The surface this binder covers is a largely helical patch on a YdaS family helix-turn-helix protein from Sutterella, where small and hydrophobic side chains lie among a few polar and charged ones. Structures and effects on binding alike come from computed predictions, not from experiments.

The target sequence: MTTTTSKQDFITSVVREFGENAGSRGNGESALAKACGVSRITVRNWKKKNSVSAAYADKVAELTGVPAYRLNAEQRLGVEAVASKLGLV

The starting binder, a 92-residue minibinder and the first baseline: SISYKDLREVVEIVGRVVGNALNLLINAVKAGDPEKVKGFKGSLLSLISAYIDPLEQFLRKNPDAPKDIAKTIRALIRALKKLRKKVRKVPN

Predicted complex (target, then binder):
């Protein structure tokens, strides 16, 4: 079984790329928080949990181009598990 | 191919994860919270489509799958497509 930093850091990468595309300095937290209408602390918690809450996943998907189901950990891992059990990955 | 245990787990995962996402939408509708309805509707539609794709891919890649397994996967796809149609009709 392979556990990689990229899987654990997926939301961190999404937030960083959003910030870079928006021309922001830093880690992208403030930029995404402003775009979503949430606190910077909320975005930091999304990074810590490696999951956007289901209430905001569609909004973040609109802003980032990442499909909403990938942004929420339960949904992302569920789709990955199904694909694995079907022998597709 | 897929074992019967793996098939049971596929059905269980889809039902649980889609069911949880559906409950979020239902509760937002009951609460009259249009921002949450929009958000939960969009993410549920994304999730349903994301499950349909690998199930259809499995059938395409495994034309010789046991008939009872293929029948179960087709039934799951039909149920997901029916739900997707109903969710699309939810006002936002």
């Amino acid at each position: 079984m392979t556990t990689t930093t990229s899987k654990q850091d997926f939301i961190t990468s999404v937030v960083r790329e959003f910030g870079e595309n928006a021309g922001s300095r830093g880690n992208g937290e403030s930029a995404l928080a402003k775009a979503c209408g949430v606190s910077r602390i909320t975005v930091r918690n999304w990074k810590k949990k490696n999951s956007v809450s289901a209430a905001y996943a569609d909004k973040v998907a609109e802003l980032t181009g990442v499909p909403a189901y990938r942004l929420n950990a339960e949904q992302r891992l569920g789709v990955e598990a199904v694909a694995s059990k079907l022998g597709l990955v | 191919s897929i074992s019967y245990k793996d098939l049971r787990e596929v059905v269980e995962i889809v039902g649980r994860v889609v069911g949880n996402a559906l409950n979020l939408l239902i509760n937002a509708v009951k609460a009259g919270d249009p921002e949450k309805v929009k958000g939960f509707k969009g993410s549920l539609l994304s999730l349903i489509s994301a499950y349909i794709d690998p199930l259809e891919q499995f059938l395409r890649k495994n034309p010789d799958a046991p008939k009872d397994i293929a029948k179960t996967i087709r039934a799951l796809i039909r149920a997901l497509k029916k739900l997707r149609k109903k969710v699309r009709k939810v006002p936002n």

What happens when the binder takes tryptophan in place of both Asp6 and Leu47, and valine in place of Ile73? The result is a large predicted loss, with no reliable bound arrangement. Leu47 rests against the target's Tyr69 and Gln75, while the other two only graze the target. Tryptophan may be too bulky there, though no substitution is tested alone.

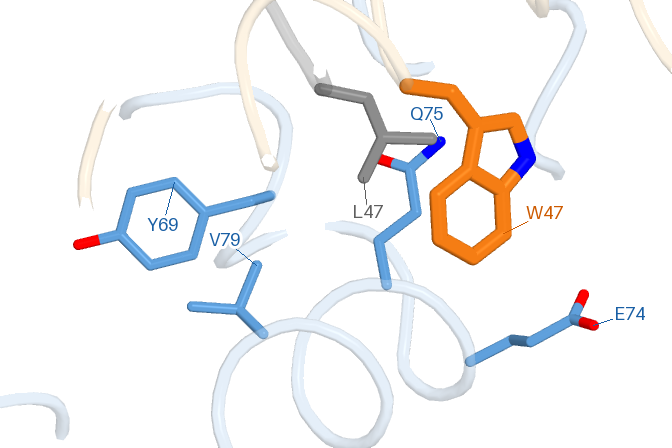
Tryptophan (orange) in place of Leu47 (gray), near the target's Tyr69, Glu74, Gln75 and Val79 (blue). Only one of the repeated predictions is pictured each time, with dashes for its possible hydrogen bonds; the discussion ignores those that don't recur across predictions.

How does the binder fare with arginine in place of Gln57 and tyrosine in place of Phe58? Both are predicted to be tolerated, and the baseline stays. Residue 57 still lies against the target's Leu88, and residue 58 against its Leu86. Arginine's long hydrocarbon stem and tyrosine's ring plausibly preserve the existing packing.

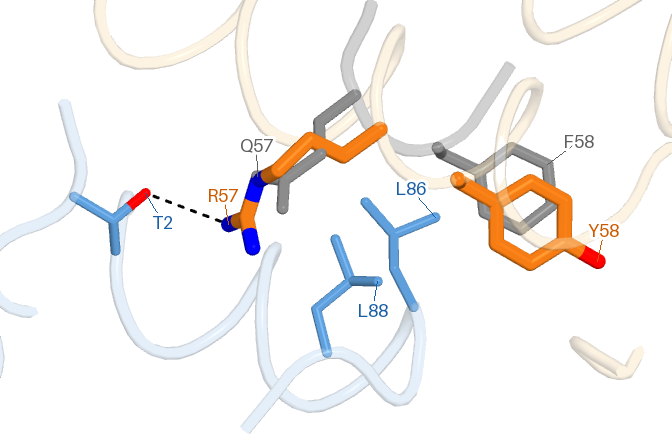
Tyrosine in place of Phe58 and arginine in place of Gln57, near the target's Leu86 and Leu88.

What about methionine in place of Gly39, glutamate in place of Ser46 and arginine in place of Phe58? The modelled interface deteriorates sharply. Met39 hardly engages, and Arg58 keeps contact with the target's Leu86, adding a backbone hydrogen bond. Glu46 bonds to the backbone of the target's Ala68 but approaches its Asp58, so repulsion between negative charges may contribute.

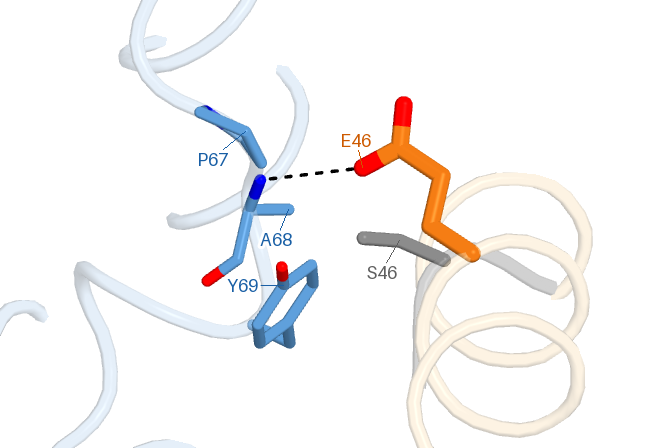
Glutamate in place of Ser46, near the target's Pro67, Ala68 and Tyr69.

What follows from leucine in place of Glu9, phenylalanine in place of Ala21 and alanine in place of Tyr51? The variant is computed to be highly unfavorable and finds no convincing placement. Leucine cannot form Glu9's salt bridge to the target's Lys85, and alanine is too short to cover the target's Gly78, Val79 and Val82 as Tyr51 does. Either loss could matter, as could the added bulk at 21.

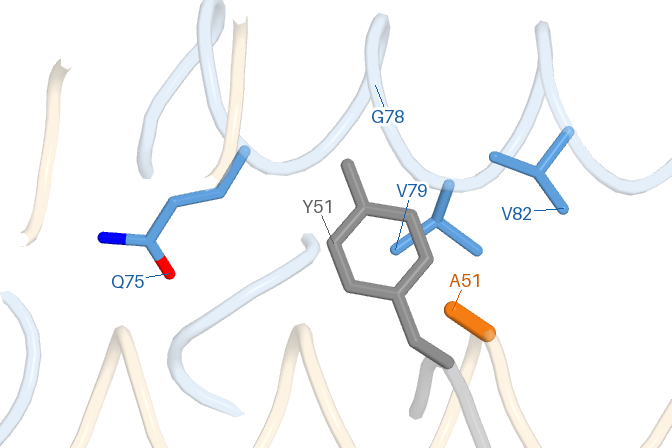
Alanine in place of Tyr51, near the target's Gln75, Gly78, Val79 and Val82.

And phenylalanine in place of Leu47, glutamate in place of Tyr51 and arginine in place of Leu55? This set is predicted to be severely damaging, leaving the docking uncertain. Leu55 only skims the target, but the other two are packing residues. A charge at 51 probably suits the target's nonpolar Val79 and Val82 poorly.

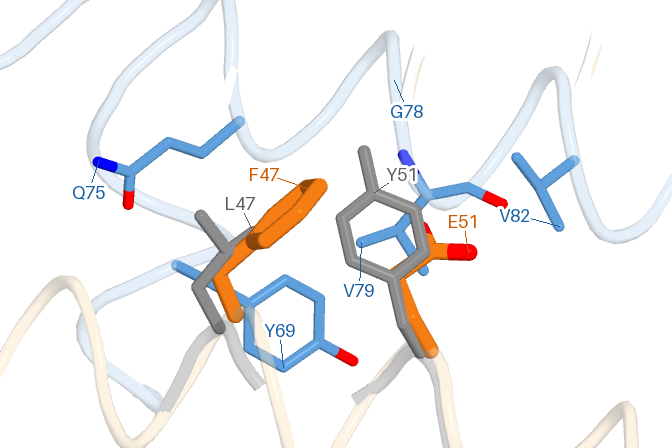
Glutamate in place of Tyr51 and phenylalanine in place of Leu47, overlaid on the baseline pose near the target's Tyr69, Val79 and Val82.

What does phenylalanine in place of Val17 do, alongside glutamine in place of both Leu47 and Ala50? The variant is predicted to bind far more weakly. Residue 47 loses the target's Tyr69, residue 50 its Val79, and residue 17 trades its Gln75 for Gly78. The binder's Arg16 and Asn20 also let go of the target's Glu74, suggesting that the first helix shifts.

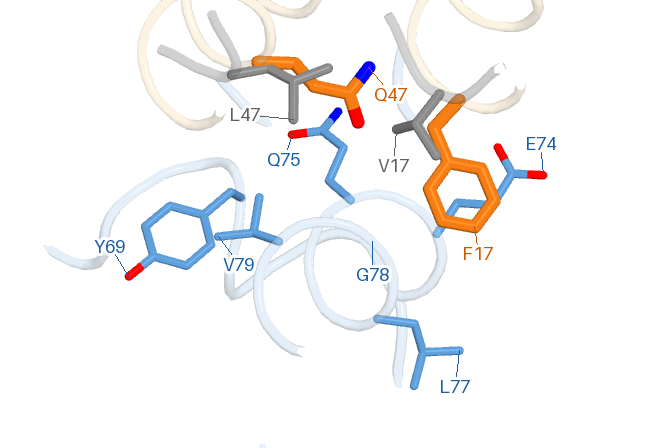
Phenylalanine in place of Val17 and glutamine in place of Leu47, near the target's Tyr69, Glu74, Gln75 and Gly78.

How about asparagine in place of both Arg16 and Ser43, with histidine in place of Leu47? The outcome is a predicted loss. Asn43 gains a hydrogen bond to the target's Gln75, but Arg16's salt bridge to its Glu74 disappears. His47 keeps leucine's partners, although a polar ring may fit them less well.

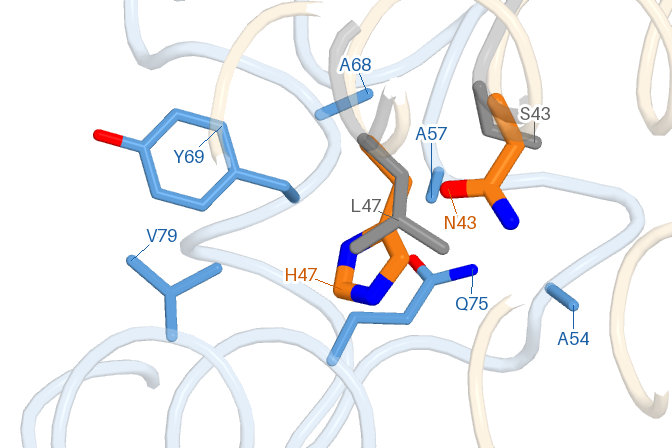
Asparagine in place of Ser43 and histidine in place of Leu47, near the target's Ala54, Tyr69 and Gln75.

What comes of glutamate in place of Ile2, arginine in place of Gly39 and leucine in place of Ala50? The modelled interface deteriorates. Glu2 has no lasting contact, Arg39 reaches the target's Asp58, and Leu50 keeps its Tyr69 and Val79. The binder's Leu47, however, parts from that tyrosine, perhaps because the larger residue at 50 crowds it away.

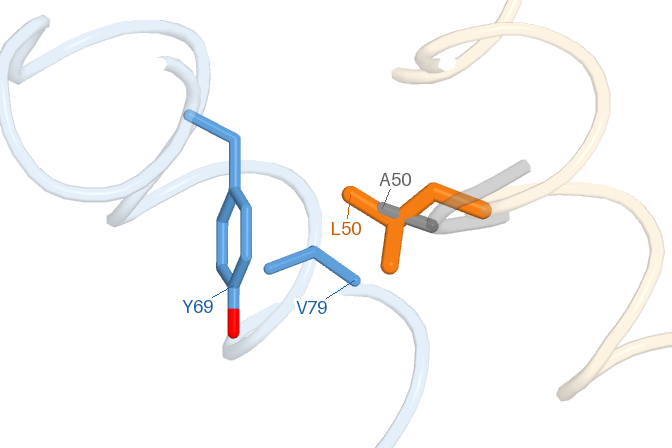
Leucine in place of Ala50, near the target's Tyr69 and Val79.

Does lysine in place of Arg16, with leucine in place of Lys38, make a difference? The pair is computed to be neutral and is not kept. Residue 38 still only brushes the target's Asp58. Lys16 fails to maintain the salt bridge to the target's Glu74, so that bridge appears dispensable.

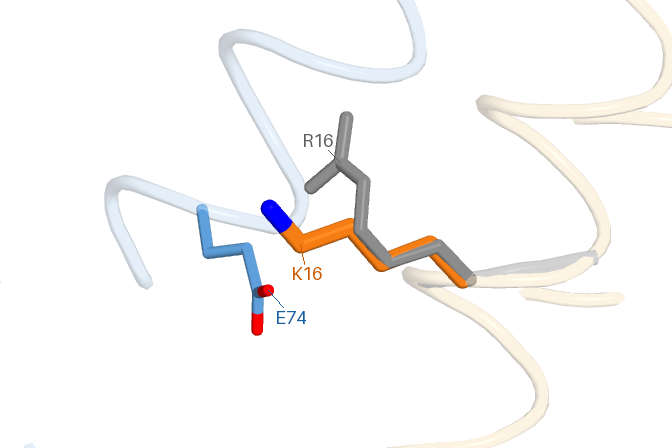
Lysine in place of Arg16, near the target's Glu74.

What is the effect of tyrosine in place of Val10 and isoleucine in place of Phe40? It is a steep predicted loss, with no dependable complex. Val10 sits against the target's Val82 and Leu86, and Phe40 covers its Ala54 and Ala55. Tyrosine may overfill one site, or isoleucine underfill the other.

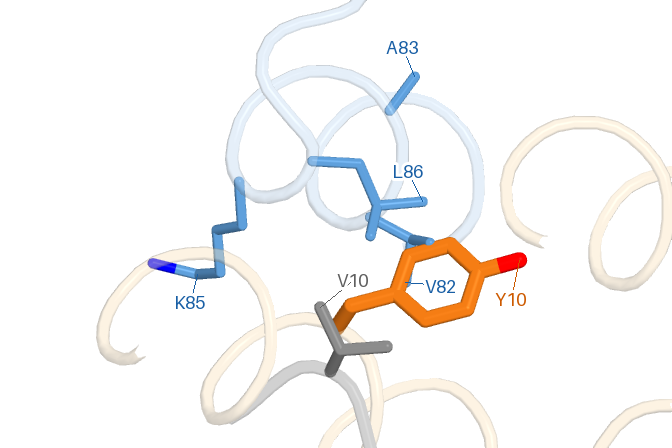
Tyrosine in place of Val10, overlaid on the baseline pose near the target's Val82, Lys85 and Leu86.

What of lysine in place of the binder's Arg74 and serine in place of its Asn92? Predicted binding is essentially unchanged, and the baseline remains. Neither position holds a stable contact with the target before or after.

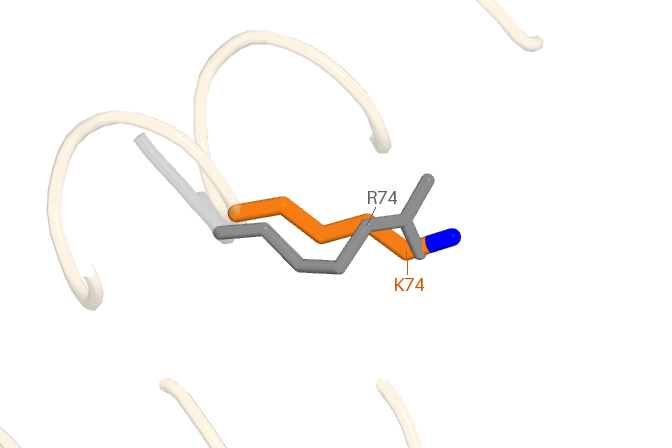
Lysine in place of the binder's Arg74, with no target residue close enough to draw.

How does phenylalanine in place of Ser46, with tyrosine in place of Phe58, turn out? The pair is predicted to be advantageous and becomes the baseline. Where serine only skirts the target's Tyr69, Phe46 lies against it, while Tyr58 keeps the target's Leu86. The binder's Ile2 and Asp6 also engage the target's Lys85, as in the earlier neutral Tyr58 variant. The new aromatic contact is therefore a plausible, though unisolated, cause.

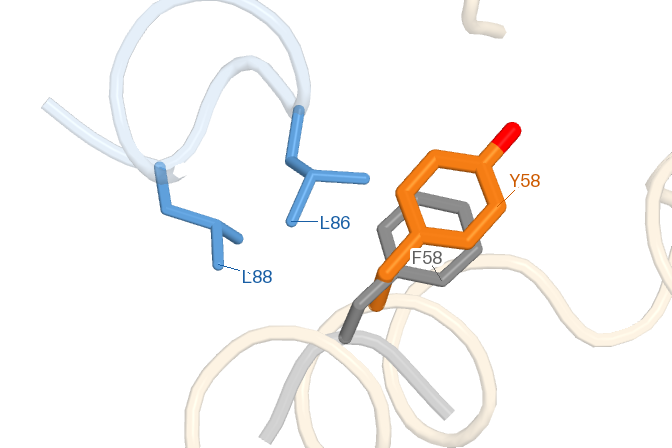
Tyrosine in place of Phe58, near the target's Leu86 and Leu88.

What happens with glycine in place of Val10, tyrosine in place of Arg16 and leucine in place of Phe40? They are computed to be very unfavorable, and no trustworthy binding mode emerges. Glycine removes the side chain touching the target's Val82 and Lys85, and tends to destabilize helices. The bridge to the target's Glu74 and the ring over its Ala55 go too, so the blame cannot be divided.

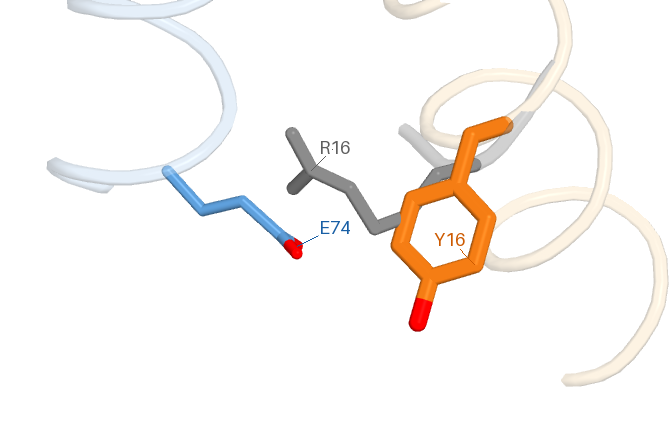
Tyrosine in place of Arg16, overlaid on the baseline pose near the target's Glu74.

And arginine in place of both Tyr4 and Gln57, with leucine in place of Val29? All three together are predicted to be tolerated, without displacing the baseline. Positions 4 and 29 stay clear of the target, and Arg57 again preserves the contact with its Leu88.

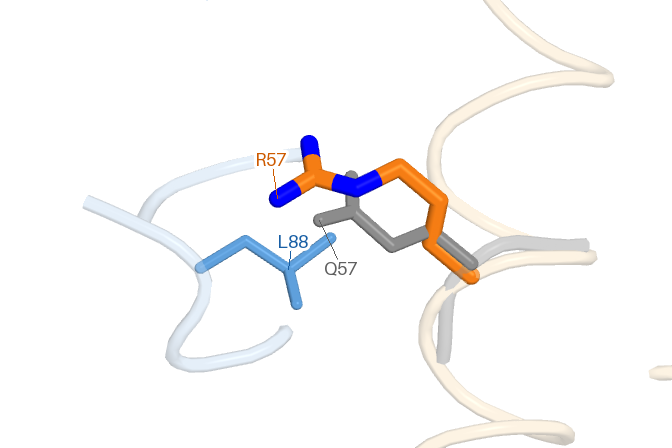
Arginine in place of Gln57, near the target's Leu88.

Where do histidine in place of Leu47 and phenylalanine in place of Pro54 lead? They give a large predicted loss. Proline scarcely meets the target, whereas Phe54 reaches its Val79, Val82, Ala83 and Leu88. Yet the binder's Ala50 leaves the target's Tyr69, and Tyr51 loses a hydrogen bond to the backbone of its Val79. The ring may wedge the helix away, or His47, present in an earlier predicted loss, may be responsible.

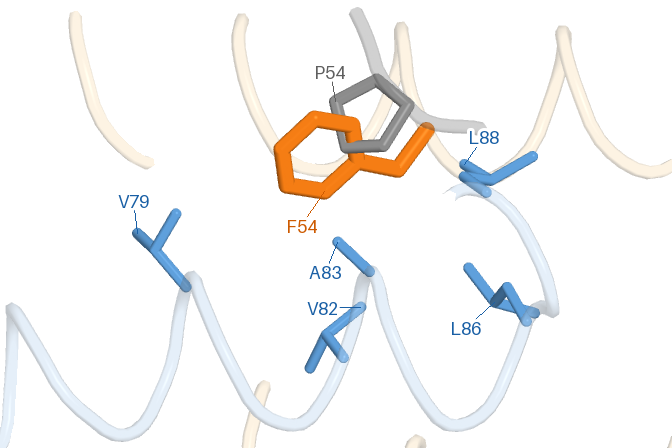
Phenylalanine in place of Pro54, near the target's Val79, Val82, Ala83 and Leu88.

What about serine in place of Phe46, leucine in place of Pro54 and arginine in place of Lys61? The modelled interface improves, and this variant is the new baseline. Leu54 nestles against the target's Val82, Ala83 and Leu88, and Arg61 also settles onto Leu88. The restored Ser46 exchanges packing on the target's Tyr69 for a hydrogen bond to its backbone, so a ring there is not required. Leucine likely fills a hydrophobic gap and favors a helix more than proline does, but the credit belongs to the set.

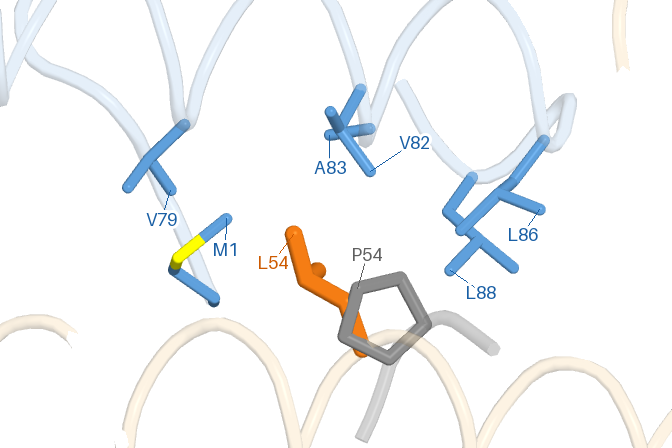
Leucine in place of Pro54, near the target's Val82, Ala83 and Leu88.

How do glycine in place of Asp6 and tryptophan in place of Tyr58 compare? They are computed to make little difference and are set aside. Asp6's salt bridge to the target's Lys85 vanishes, while Trp58 still covers its Leu86. Position 58 seems open to aromatic rings of different sizes.

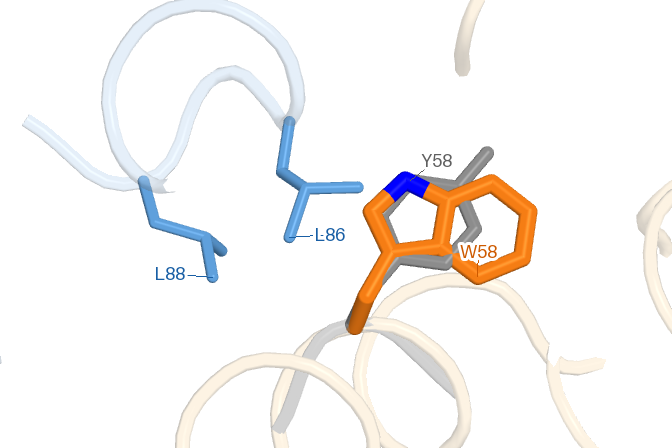
Tryptophan in place of Tyr58, near the target's Leu86 and Leu88.

What results from aspartate in place of Glu9, tryptophan in place of Ser43 and tyrosine in place of Leu47? The variant is predicted to bind much more weakly. Asp9 retains the bridge to the target's Lys85, and both rings extend their contacts around its Gln75. However, the binder's Ile13 loses the target's Gly78 and Lys85, and Val17 loses its Gln75. The added bulk may pry the first helix off.

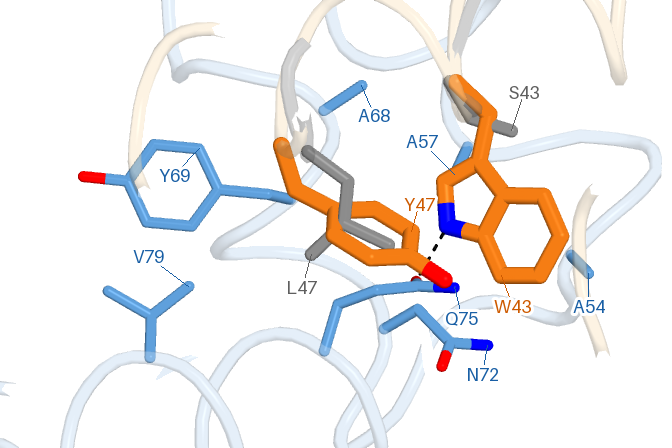
Tryptophan in place of Ser43 and tyrosine in place of Leu47, near the target's Ala54, Tyr69, Gln75 and Val79.

What do glutamate in place of Lys38, asparagine in place of Ser43 and glutamine in place of Arg61 bring? There is no appreciable predicted change, so the baseline stands. Lys38's salt bridge to the target's Glu62 goes, and residue 61 withdraws from its Leu88. Asn43 may compensate by touching the target's Ala54 and Ala57 and hydrogen bonding to its Gln75.

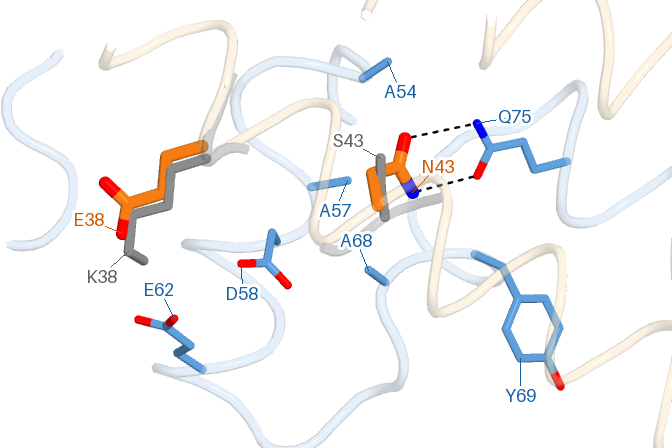
Asparagine in place of Ser43 and glutamate in place of Lys38, near the target's Ala54, Ala57, Glu62 and Gln75.

The best design overall differs from the start by leucine in place of Pro54, tyrosine in place of Phe58 and arginine in place of Lys61. It is predicted to bind more tightly, with a confidently modelled interface.

Its sequence: SISYKDLREVVEIVGRVVGNALNLLINAVKAGDPEKVKGFKGSLLSLISAYIDLLEQYLRRNPDAPKDIAKTIRALIRALKKLRKKVRKVPN

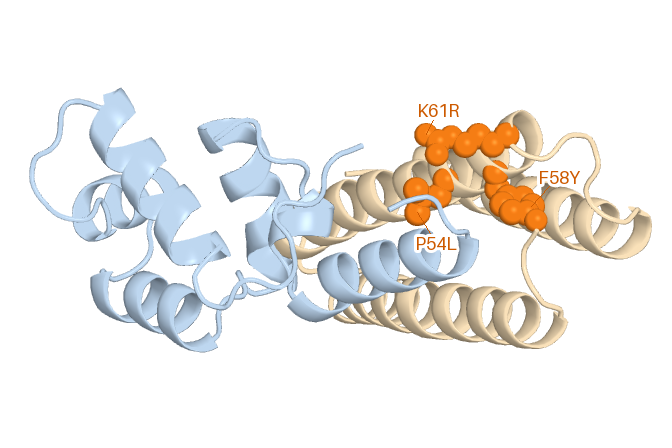
The final complex, with the target pale blue, the binder pale orange and the side chains that differ from the start as orange spheres.

The predictions favor two binder helices laying well-fitted hydrophobic side chains along the target from Tyr69 to Leu88. On the first, Val10, Ile13 and Val17 supply compact packing, while Glu9 pairs with the target's Lys85 and Asn20 with its Glu74. On the second, they favor Phe40 over the target's Ala54 and Ala55, Leu47 and a small Ala50 against its Tyr69, and Tyr51 across its Gly78, Val79 and Val82. Leucine at 54, an aromatic ring at 58 and long side chains at 57 and 61 cover the target's hydrophobic end.

The salt bridges from binder positions 6, 16 and 38 look optional. Substitutions to avoid, judging from combined variants, include rings or polar groups at 47, larger residues at 50, replacements for Val10, Phe40 or Tyr51, great bulk at 43, and a negative charge at 46 near the target's Asp58. Extra contacts appear to help only when the neighboring core stays seated.